# Redesigning an antibody against a Rhodococcus DUF7572 protein

The target is a DUF7572 domain-containing protein from Rhodococcus. The antibody's site on it combines largely hydrophobic strands with loops bearing glycines, nonpolar side chains and several charges.

Target sequence: MPTATRIGTDIGGYAGVAHHYRLSEPLDGHDLVVVFAVDMPGTQHDETVIVGAREDGSAHLMNRLPGSLVGWADHEKALALAGYNVVDAVPDEGTSVDV

Starting antibody Fv: VH: QVQLVQSGAEVKKPGASVKVSCKASGYDITESNIHWVRQAPGQGLEWIGYIDKYRDFIYYNQKFKNRVTMTRDTSTSTAYMELSRLRSEDTAVYYCARLDVSASDDEEAEDIWGQGTTLTVSS VL: DIQMTQSPSSLSASVGDRVTITCKASQSKQYEPIIIRNWYQQKPGKAPKLLIYATSNLQSGVPSRFSGSGSGTDFTLTISPVQAEDFATYYCQQEFLFFGTFGAGTKLELK

Structure prediction before any mutation:
């Protein structure tokens, strides 16, 4: 079963709470993703968005990935829709670890 | 070689419709989001909308929402933009473009534009 | 409602000059962390060409005399030194995931 390992929590540069994940299998060619929720302008609804990401947590441009959805969902639910089981293995940074 | 090849120039009367095609060459159209942008003579660039590669989301500039339809045909690797109820102010060059950074094997933002399709709307 | 104010609308320069083109954007502060700001060049009769993406990243194949910078909703394109082939119109663009808005353009004319 593919896994998504959280490697960063509440990272900067995103609206709301954004978490950074390493994938055991690529999602549409991306080994790293960020998941965040955003209030979409002009649509009057929220989206939970999975984007391809770099090692530093910055987003690749212009890529919404499978598992993205309309409405607020927690980060694990979005990744489960994409086919991943989330694991929390950010081991040695007390300020960046989230259980 | 990755290219977007657009259909030829069109001349239309007010009230008609136009359907511009944008054929992907060197890749499959399902691998990218496609944006549509137009430019009236002597004017700037105007974003019309986009269709995402999964077809879960299609977004139109509200200026065009009731008159524009974006589709694609995966069997021919071709995207389409149809604009209805044409007016003289719709006279412009219409571009399709791939602007995404694709998967991790692509290090830069993509900047692939079709050659443009000139639409003239006159009575 | 996204508004882009690009200035100046036109300018003249000599080869060797340093020029700066500015865009100011309006946007809700909650979106600022995920807003992407780009610069395009367009020569007459041609499609636009990406120069700078995400404020300051130089697109592959673009000469290093082009640079971008920004702070908050203000962002700039700098050309130094200007070359004869830089005669063109320049557009700023702001993206929020899938929405793109272009500035009105700046025509750079060589003296």
């Amino acid at each position: 079963m593919p896994t998504a390992t959280r490697i960063g929590t509440d990272i900067g540069g995103y609206a709301g709470v954004a978490h950074h994940y390493r994938l055991s299998e690529p999602l549409d060619g991306h080994d790293l993703v960020v998941v965040f929720a955003v209030d979409m302008p002009g649509t009057q609804h929220d989206e939970t968005v999975i984007v391809g990401a770099r090692e530093d947590g910055s987003a690749h441009l212009m890529n919404r990935l499978p598992g993205s959805l309309v409405g607020w969902a927690d980060h694990e639910k979005a990744l489960a829709l994409a086919g991943y089981n989330v694991v929390d293995a950010v081991p040695d940074e007390g300020t960046s670890v989230d259980v | 070689q990755v290219q977007l090849v657009q259909s030829g120039a069109e001349v239309k009367k007010p009230g008609a419709s136009v359907k511009v095609s944008c054929k992907a060459s060197g890749y499959d159209i399902t691998e990218s989001n496609i944006h549509w942008v137009r430019q009236a003579p002597g004017q700037g660039l105007e974003w019309i909308g986009y269709i995402d590669k999964y077809r879960d989301f299609i977004y139109y500039n509200q200026k065009f929402k009731n008159r524009v339809t974006m589709t694609r045909d995966t069997s021919t690797s071709t995207a389409y933009m149809e604009l209805s109820r044409l007016r003289s102010e719709d006279t412009a060059v219409y571009y399709c473009a791939r602007l995404d950074v694709s998967a991790s094997d692509d290090e830069e933002a993509e900047d692939i534009w079709g050659q443009g399709t000139t639409l003239t709307v006159s009575s | 409602d996204i508004q882009m104010t690009q200035s100046p609308s036109s300018l003249s320069a000599s080869v060797g000059d340093r020029v700066t083109i500015t865009c100011k954007a309006s946007q809700s502060k909650q979106y600022e962390p995920i807003i992407i700001r780009n610069w395009y060049q367009q020569k007459p009769g041609k499609a636009p060409k990406l120069l700078i993406y995400a404020t300051s990243n130089l697109q592959s194949g673009v000469p290093s005399r082009f640079s971008g910078s920004g702070s908050g909703t203000d962002f700039t394109l700098t050309i130094s030194p200007v070359q004869a082939e830089d005669f063109a119109t320049y557009y700023c663009q702001q993206e929020f995931l899938f929405f793109g808005t272009f500035g009105a353009g700046t025509k750079l004319e060589l003296k």

Numbering runs sequentially along each chain. Antibody residues are marked heavy or light, and all others belong to the target. Every structure and binding outcome here is a computational estimate, and none has been measured. Each design is compared with its parent, the best design so far.

## Heavy Y59I + light L97T

Predicted affinity decreases with this pair. In the parent, heavy Tyr59 in CDR-H2 hydrogen-bonds to target Glu47 and Arg64, while light Leu97 in CDR-L3 rests against Met40 and Val49. Isoleucine cannot make those bonds, and threonine offers less hydrophobic surface. Either loss could matter, but the new complex cannot be modelled reliably.

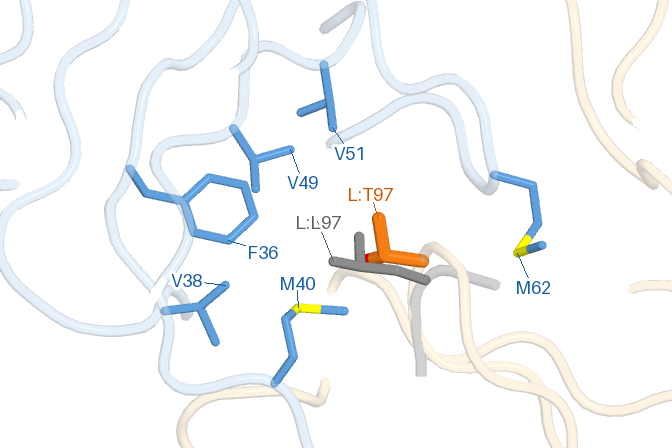
Light L97T near target Met40 and Val49, with the old side chain gray, the new one orange and target residues blue. The close-ups each come from a single predicted structure, whose polar contacts are dashed; the text follows the consensus of the predictions, so the two can differ.

## Light I34L

Introducing light I34L is expected to leave binding intact. In CDR-L1, leucine keeps isoleucine's contact with target Phe36 but loses Tyr14, while heavy Gln62 gains a hydrogen bond to the Gly42 backbone. These shifts may offset one another, and the parent stays.

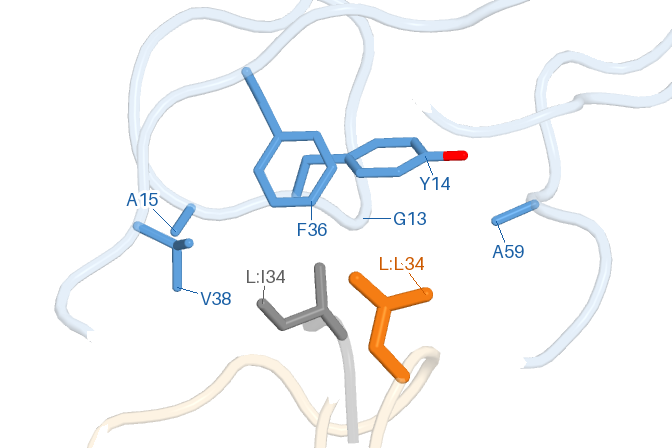
Light I34L beside target Tyr14 and Phe36.

## Heavy V101L + light E95M + light F98W

These changes make little difference to computed binding. In CDR-L3, the larger light Trp98 keeps the contact with target Arg64 and adds Met40. In CDR-H3, heavy Leu101 gives up valine's packing against Leu61 and only grazes Met62. Light position 95 has no lasting contact in either form. None is kept.

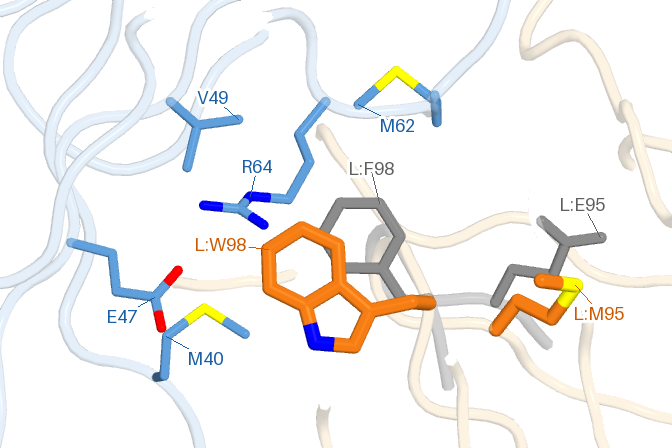
Light F98W and E95M with target Met40, Met62 and Arg64.

## Heavy D100I + light F98Y

The prediction for this pair is a probable wash. Heavy Asp100 in CDR-H3 only brushes target Asn63, whereas isoleucine settles against Leu61, joined by heavy Ser102. Light Tyr98 still lies against Arg64, which seems to accept several aromatic partners. The parent is retained.

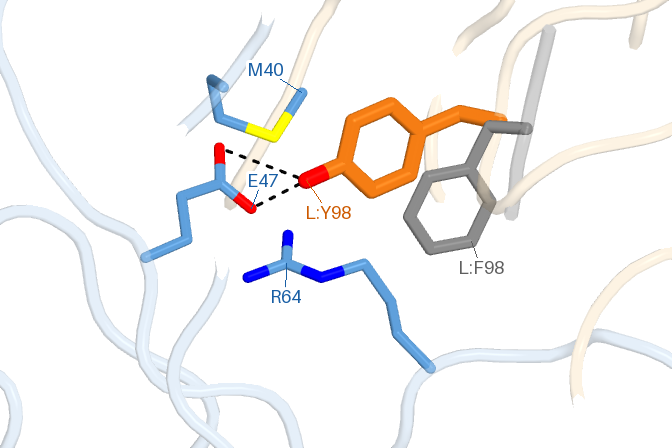
Light F98Y near target Met40, Glu47 and Arg64.

## Heavy Y50L + heavy V101T + light Y31L

This design is predicted to bind more loosely. In the parent, heavy Tyr50 hydrogen-bonds to target Arg64, and heavy Val101 meets Leu61. Light Tyr31 covers Val38 and Pro41 while bonding to the Asp39 backbone. The leucines lack those bonding hydroxyls, and threonine adds polarity at a hydrophobic contact. Without a dependable structure, the cause remains open.

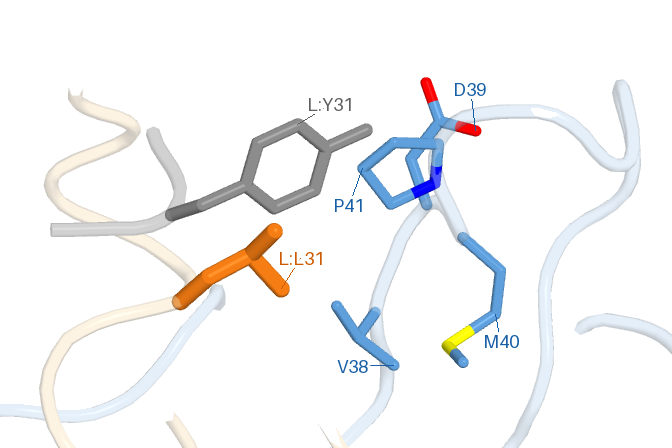
Light Y31L beside target Val38, Asp39 and Pro41.

## Light Y53F + light F99Q

Swapping in this pair leaves an equally good predicted binder. Light framework position 53 loses its hydroxyl and its contact with target Leu61. Light Gln99 skims Met40 and Pro41, where phenylalanine makes no consistent contact. Neither original side chain appears essential here, and the parent stands.

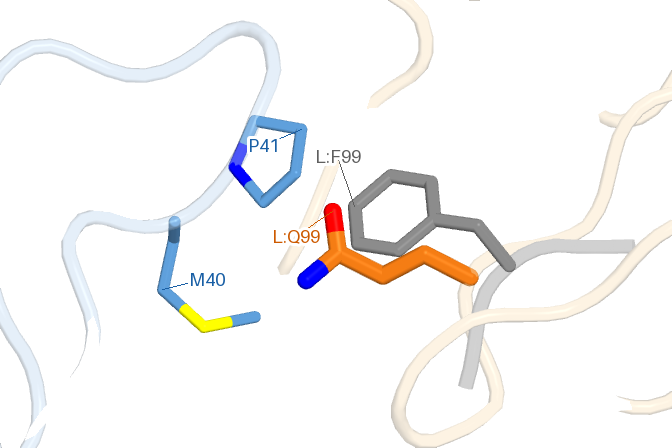
Light F99Q near target Met40 and Pro41.

## Heavy D100I

Computed affinity is maintained with heavy D100I alone. Like aspartate, isoleucine only brushes target Asn63, and its earlier packing against Leu61 does not recur. The charge seems dispensable at this marginal position, and the change is not adopted.

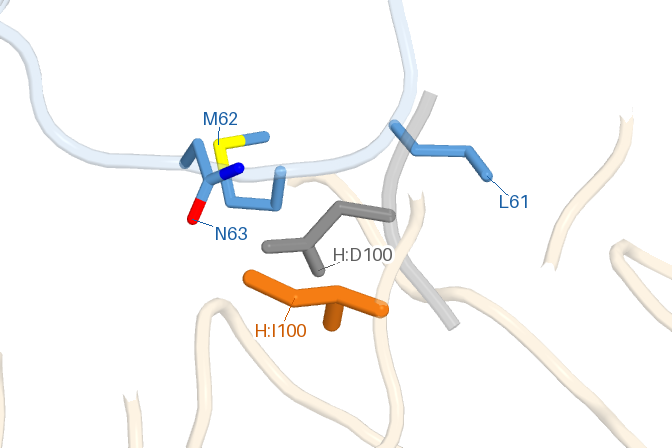
Heavy D100I near target Leu61, Met62 and Asn63.

## Light P33Y

Introducing light P33Y is predicted to raise binding. Proline in CDR-L1 contacts target Gly13 and Tyr14. Tyrosine keeps both, reaches Gly57 and Ser58, and adds a backbone-to-backbone hydrogen bond with Gly13.

Replacing proline frees a backbone NH, and a flat ring can lie close against glycine-containing loops, so both features plausibly help. Although heavy Tyr54 loses its bond to Asp28, this design becomes the parent.

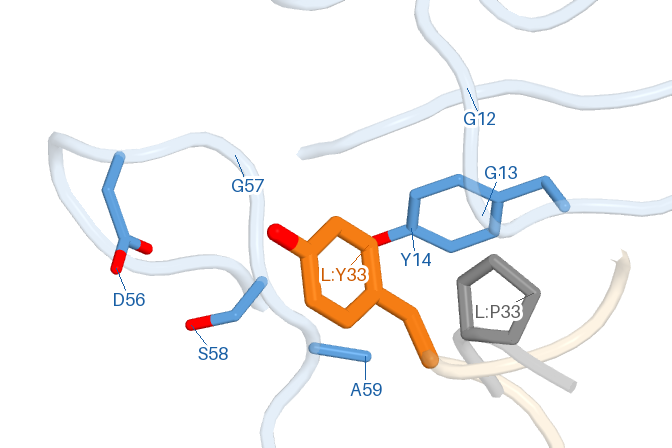
Light P33Y among target Gly13, Tyr14, Gly57 and Ser58, with the old antibody overlaid on the new pose.

## Light Y33V

This change makes the antibody bind worse in the model. Valine preserves the backbone bond and the packing against target Gly13 and Tyr14, but falls short of Gly57 and Ser58. Proline misses that second loop too, suggesting that tyrosine's reach matters beyond the backbone bond. Light Tyr33 stays.

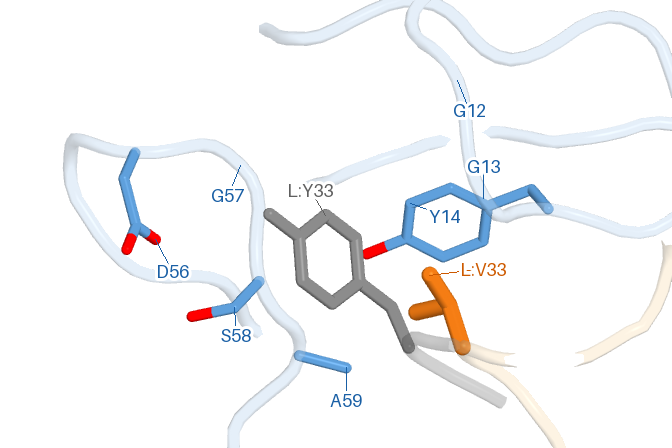
Light Y33V with target Gly13, Tyr14, Gly57 and Ser58.

## Light I34L + light F99V

The prediction here is a probable improvement. Light Leu34 holds target Tyr14 and Phe36 but drops Ala15 and Met62. Light Phe99, which in this parent presses against Met40 and Pro41, becomes a valine that scarcely reaches Met40. Light Tyr31 gains Tyr14.

Smaller or differently branched side chains may let the loops settle, though the contacts give no clear explanation. Light I34L alone is neutral in an earlier parent, which cannot settle the credit here. Both changes are carried forward.

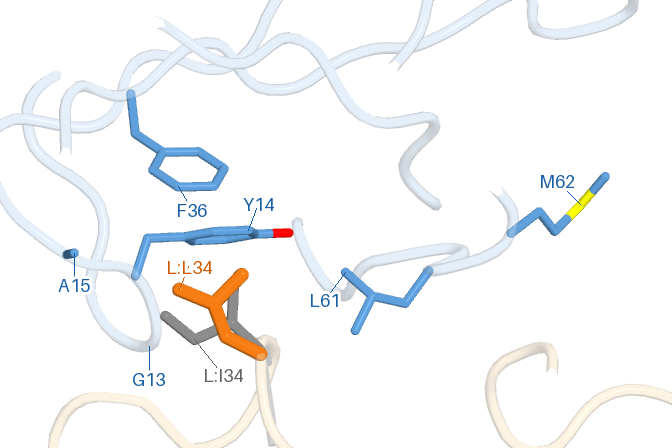
Light I34L among target Tyr14, Ala15, Phe36 and Met62.

## Heavy I58T

With heavy I58T, the antibody is expected to bind more loosely. Isoleucine in CDR-H2 only grazes target Thr43, and threonine makes no persistent contact. Other residues actually gain packing, so the contacts do not explain the decline. The parent is unchanged.

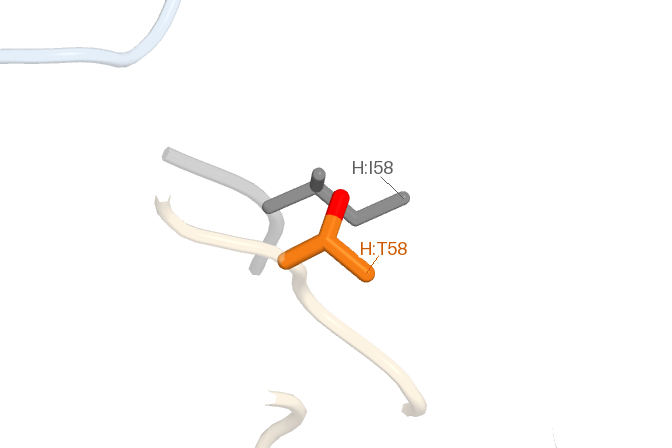
Heavy I58T, with no target residue close enough to draw.

## Heavy F57V + heavy I58T + heavy S102D

Swapping in these three gives a stronger predicted binder. Heavy Ser102 in CDR-H3 hardly engages the target, whereas aspartate forms a salt bridge with Arg54, hydrogen-bonds to His60 and lies against Met62. Heavy Val57 keeps Val70 but sheds phenylalanine's contacts with Glu47, Arg64 and Leu69. Heavy Tyr54 recovers its bond to Asp28.

A carboxylate facing arginine and histidine is an appealing explanation, but it is not tested separately from heavy F57V. Heavy I58T, unfavorable alone, may be a passenger. All three enter the new parent.

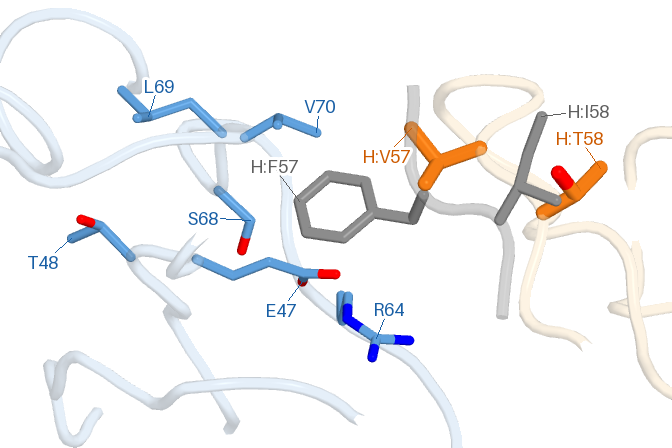
Heavy F57V and I58T with target Glu47, Arg64, Leu69 and Val70.

## Heavy T58Q + heavy D102Y + light Y31I

Predicted affinity decreases sharply. Heavy Tyr102 loses aspartate's bonds to target Arg54 and His60, and light Ile31 trades tyrosine's packing against Tyr14 and Ala15 for glancing contacts. Heavy Gln58 merely skims Gln44 and His45. The parent's salt bridge from heavy Asp52 to Arg64 also disappears. Lost charge pairing and aromatic packing may both contribute, and the design is set aside.

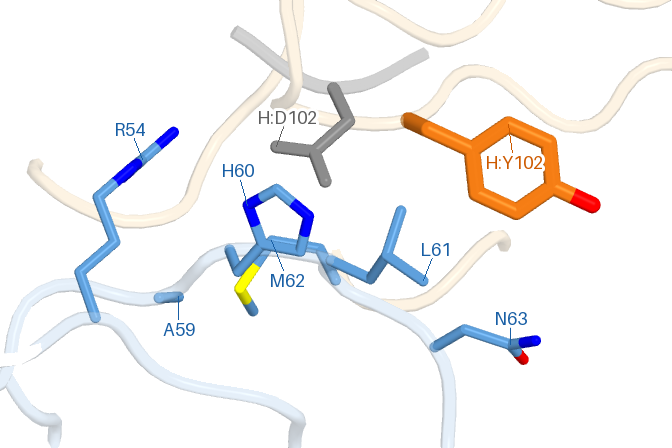
Heavy D102Y near target Arg54, His60, Leu61 and Asn63.

## Light E32K

Introducing light E32K is expected to lower binding. Both residues bond to target Gly13 through the backbone, but with lysine present, light Phe96 loses Val38 and Pro41. The charge reversal in CDR-L1 may therefore act indirectly, by shifting how the light chain sits. Glutamate stays.

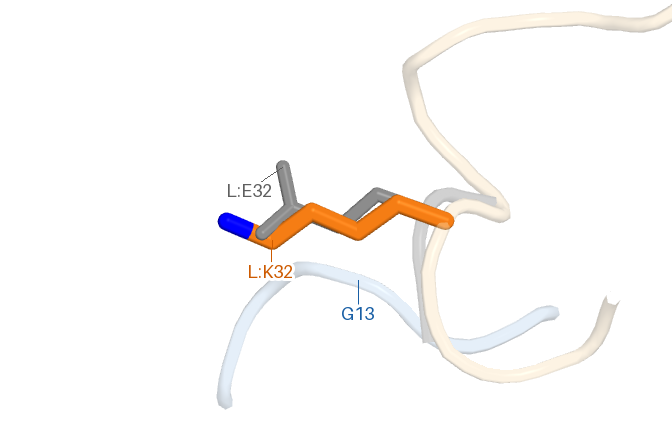
Light E32K beside target Gly13.

## Heavy V101L

This change makes no appreciable difference to modelled binding. In this parent, valine only brushes target Leu61 and Met62, and leucine finds no stable partner. There seems little to lose here, and the parent is kept.

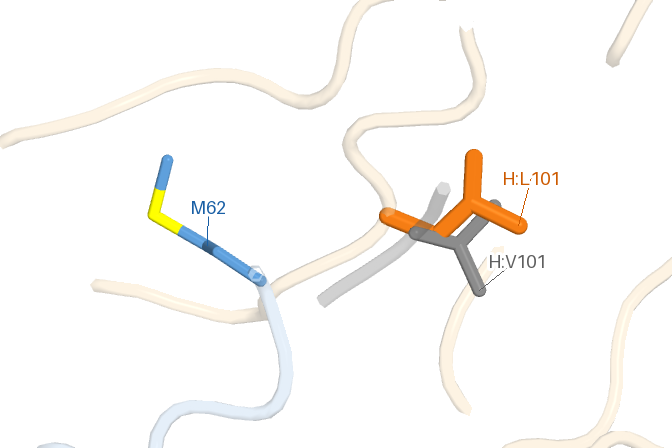
Heavy V101L near target Met62.

## Light Q30K + light I35S + light L97F

The prediction is a large impairment. Light Phe97 keeps leucine's contacts with target Phe36 and Met40 but exchanges Arg64 for Val38, which light Phe96 loses. The added ring may crowd its neighbor. However, light Ser35 also gives up a faint contact with Leu61, and light Lys30 brings a charge near Gly13 and Tyr14, so no single change can be blamed. None is kept.

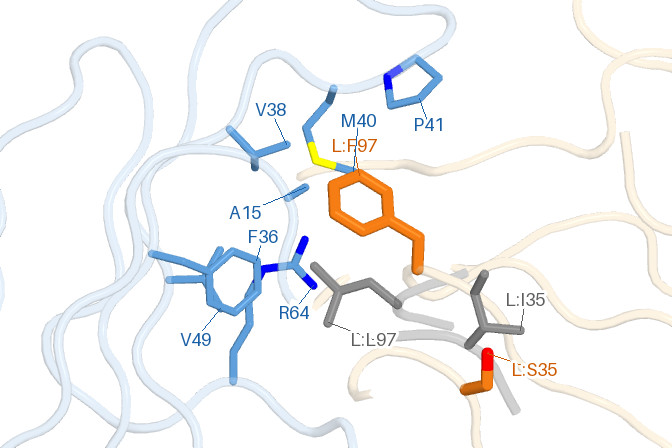
Light L97F and I35S with target Phe36, Val38, Met40 and Arg64.

## The resulting antibody

The best design combines light P33Y + I34L + F99V with heavy F57V + I58T + S102D. It is predicted to bind far better than the starting antibody, with moderate confidence in the modelled interface.

Final sequence: VH: QVQLVQSGAEVKKPGASVKVSCKASGYDITESNIHWVRQAPGQGLEWIGYIDKYRDVTYYNQKFKNRVTMTRDTSTSTAYMELSRLRSEDTAVYYCARLDVDASDDEEAEDIWGQGTTLTVSS VL: DIQMTQSPSSLSASVGDRVTITCKASQSKQYEYLIIRNWYQQKPGKAPKLLIYATSNLQSGVPSRFSGSGSGTDFTLTISPVQAEDFATYYCQQEFLFVGTFGAGTKLELK

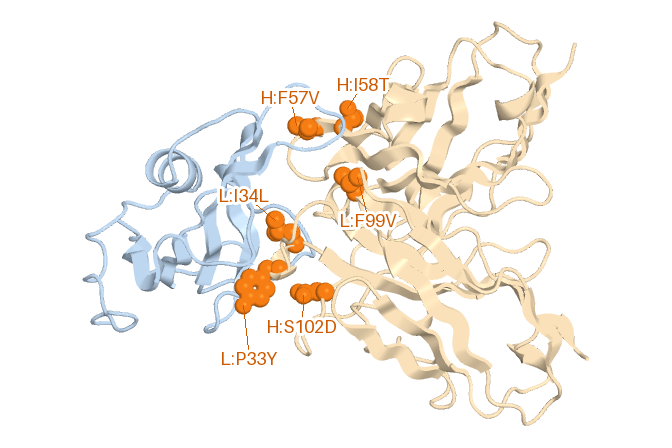
The final complex, with the target pale blue, the antibody pale orange and side chains that differ from the start as orange spheres.

## What this target wants

The predictions favor a broad ring at light 33, where tyrosine spans target Gly13 and Tyr14 across to Gly57 and Ser58. Hydrophobic light Leu34, Phe96 and Leu97 together cover Phe36, Val38 and Met40, and an aromatic residue at light 98 lies against Arg64.

On the heavy chain, they favor polar partners: heavy Asp102 for Arg54 and His60, heavy Tyr50, Asp52 and Tyr59 around Arg64, and heavy Tyr54 for Asp28. Valine suits heavy 57 and light 99, although support for these, as for heavy Asp102, comes from combined changes.

The predictions argue against valine at light 33, lysine at light 32 and heavy I58T alone. They also disfavor the combinations that replace light Tyr31, light Leu97, heavy Tyr50, heavy Tyr59 or heavy Asp102. Extra hydrophobic bulk at heavy 100 or 101 brings no predicted gain.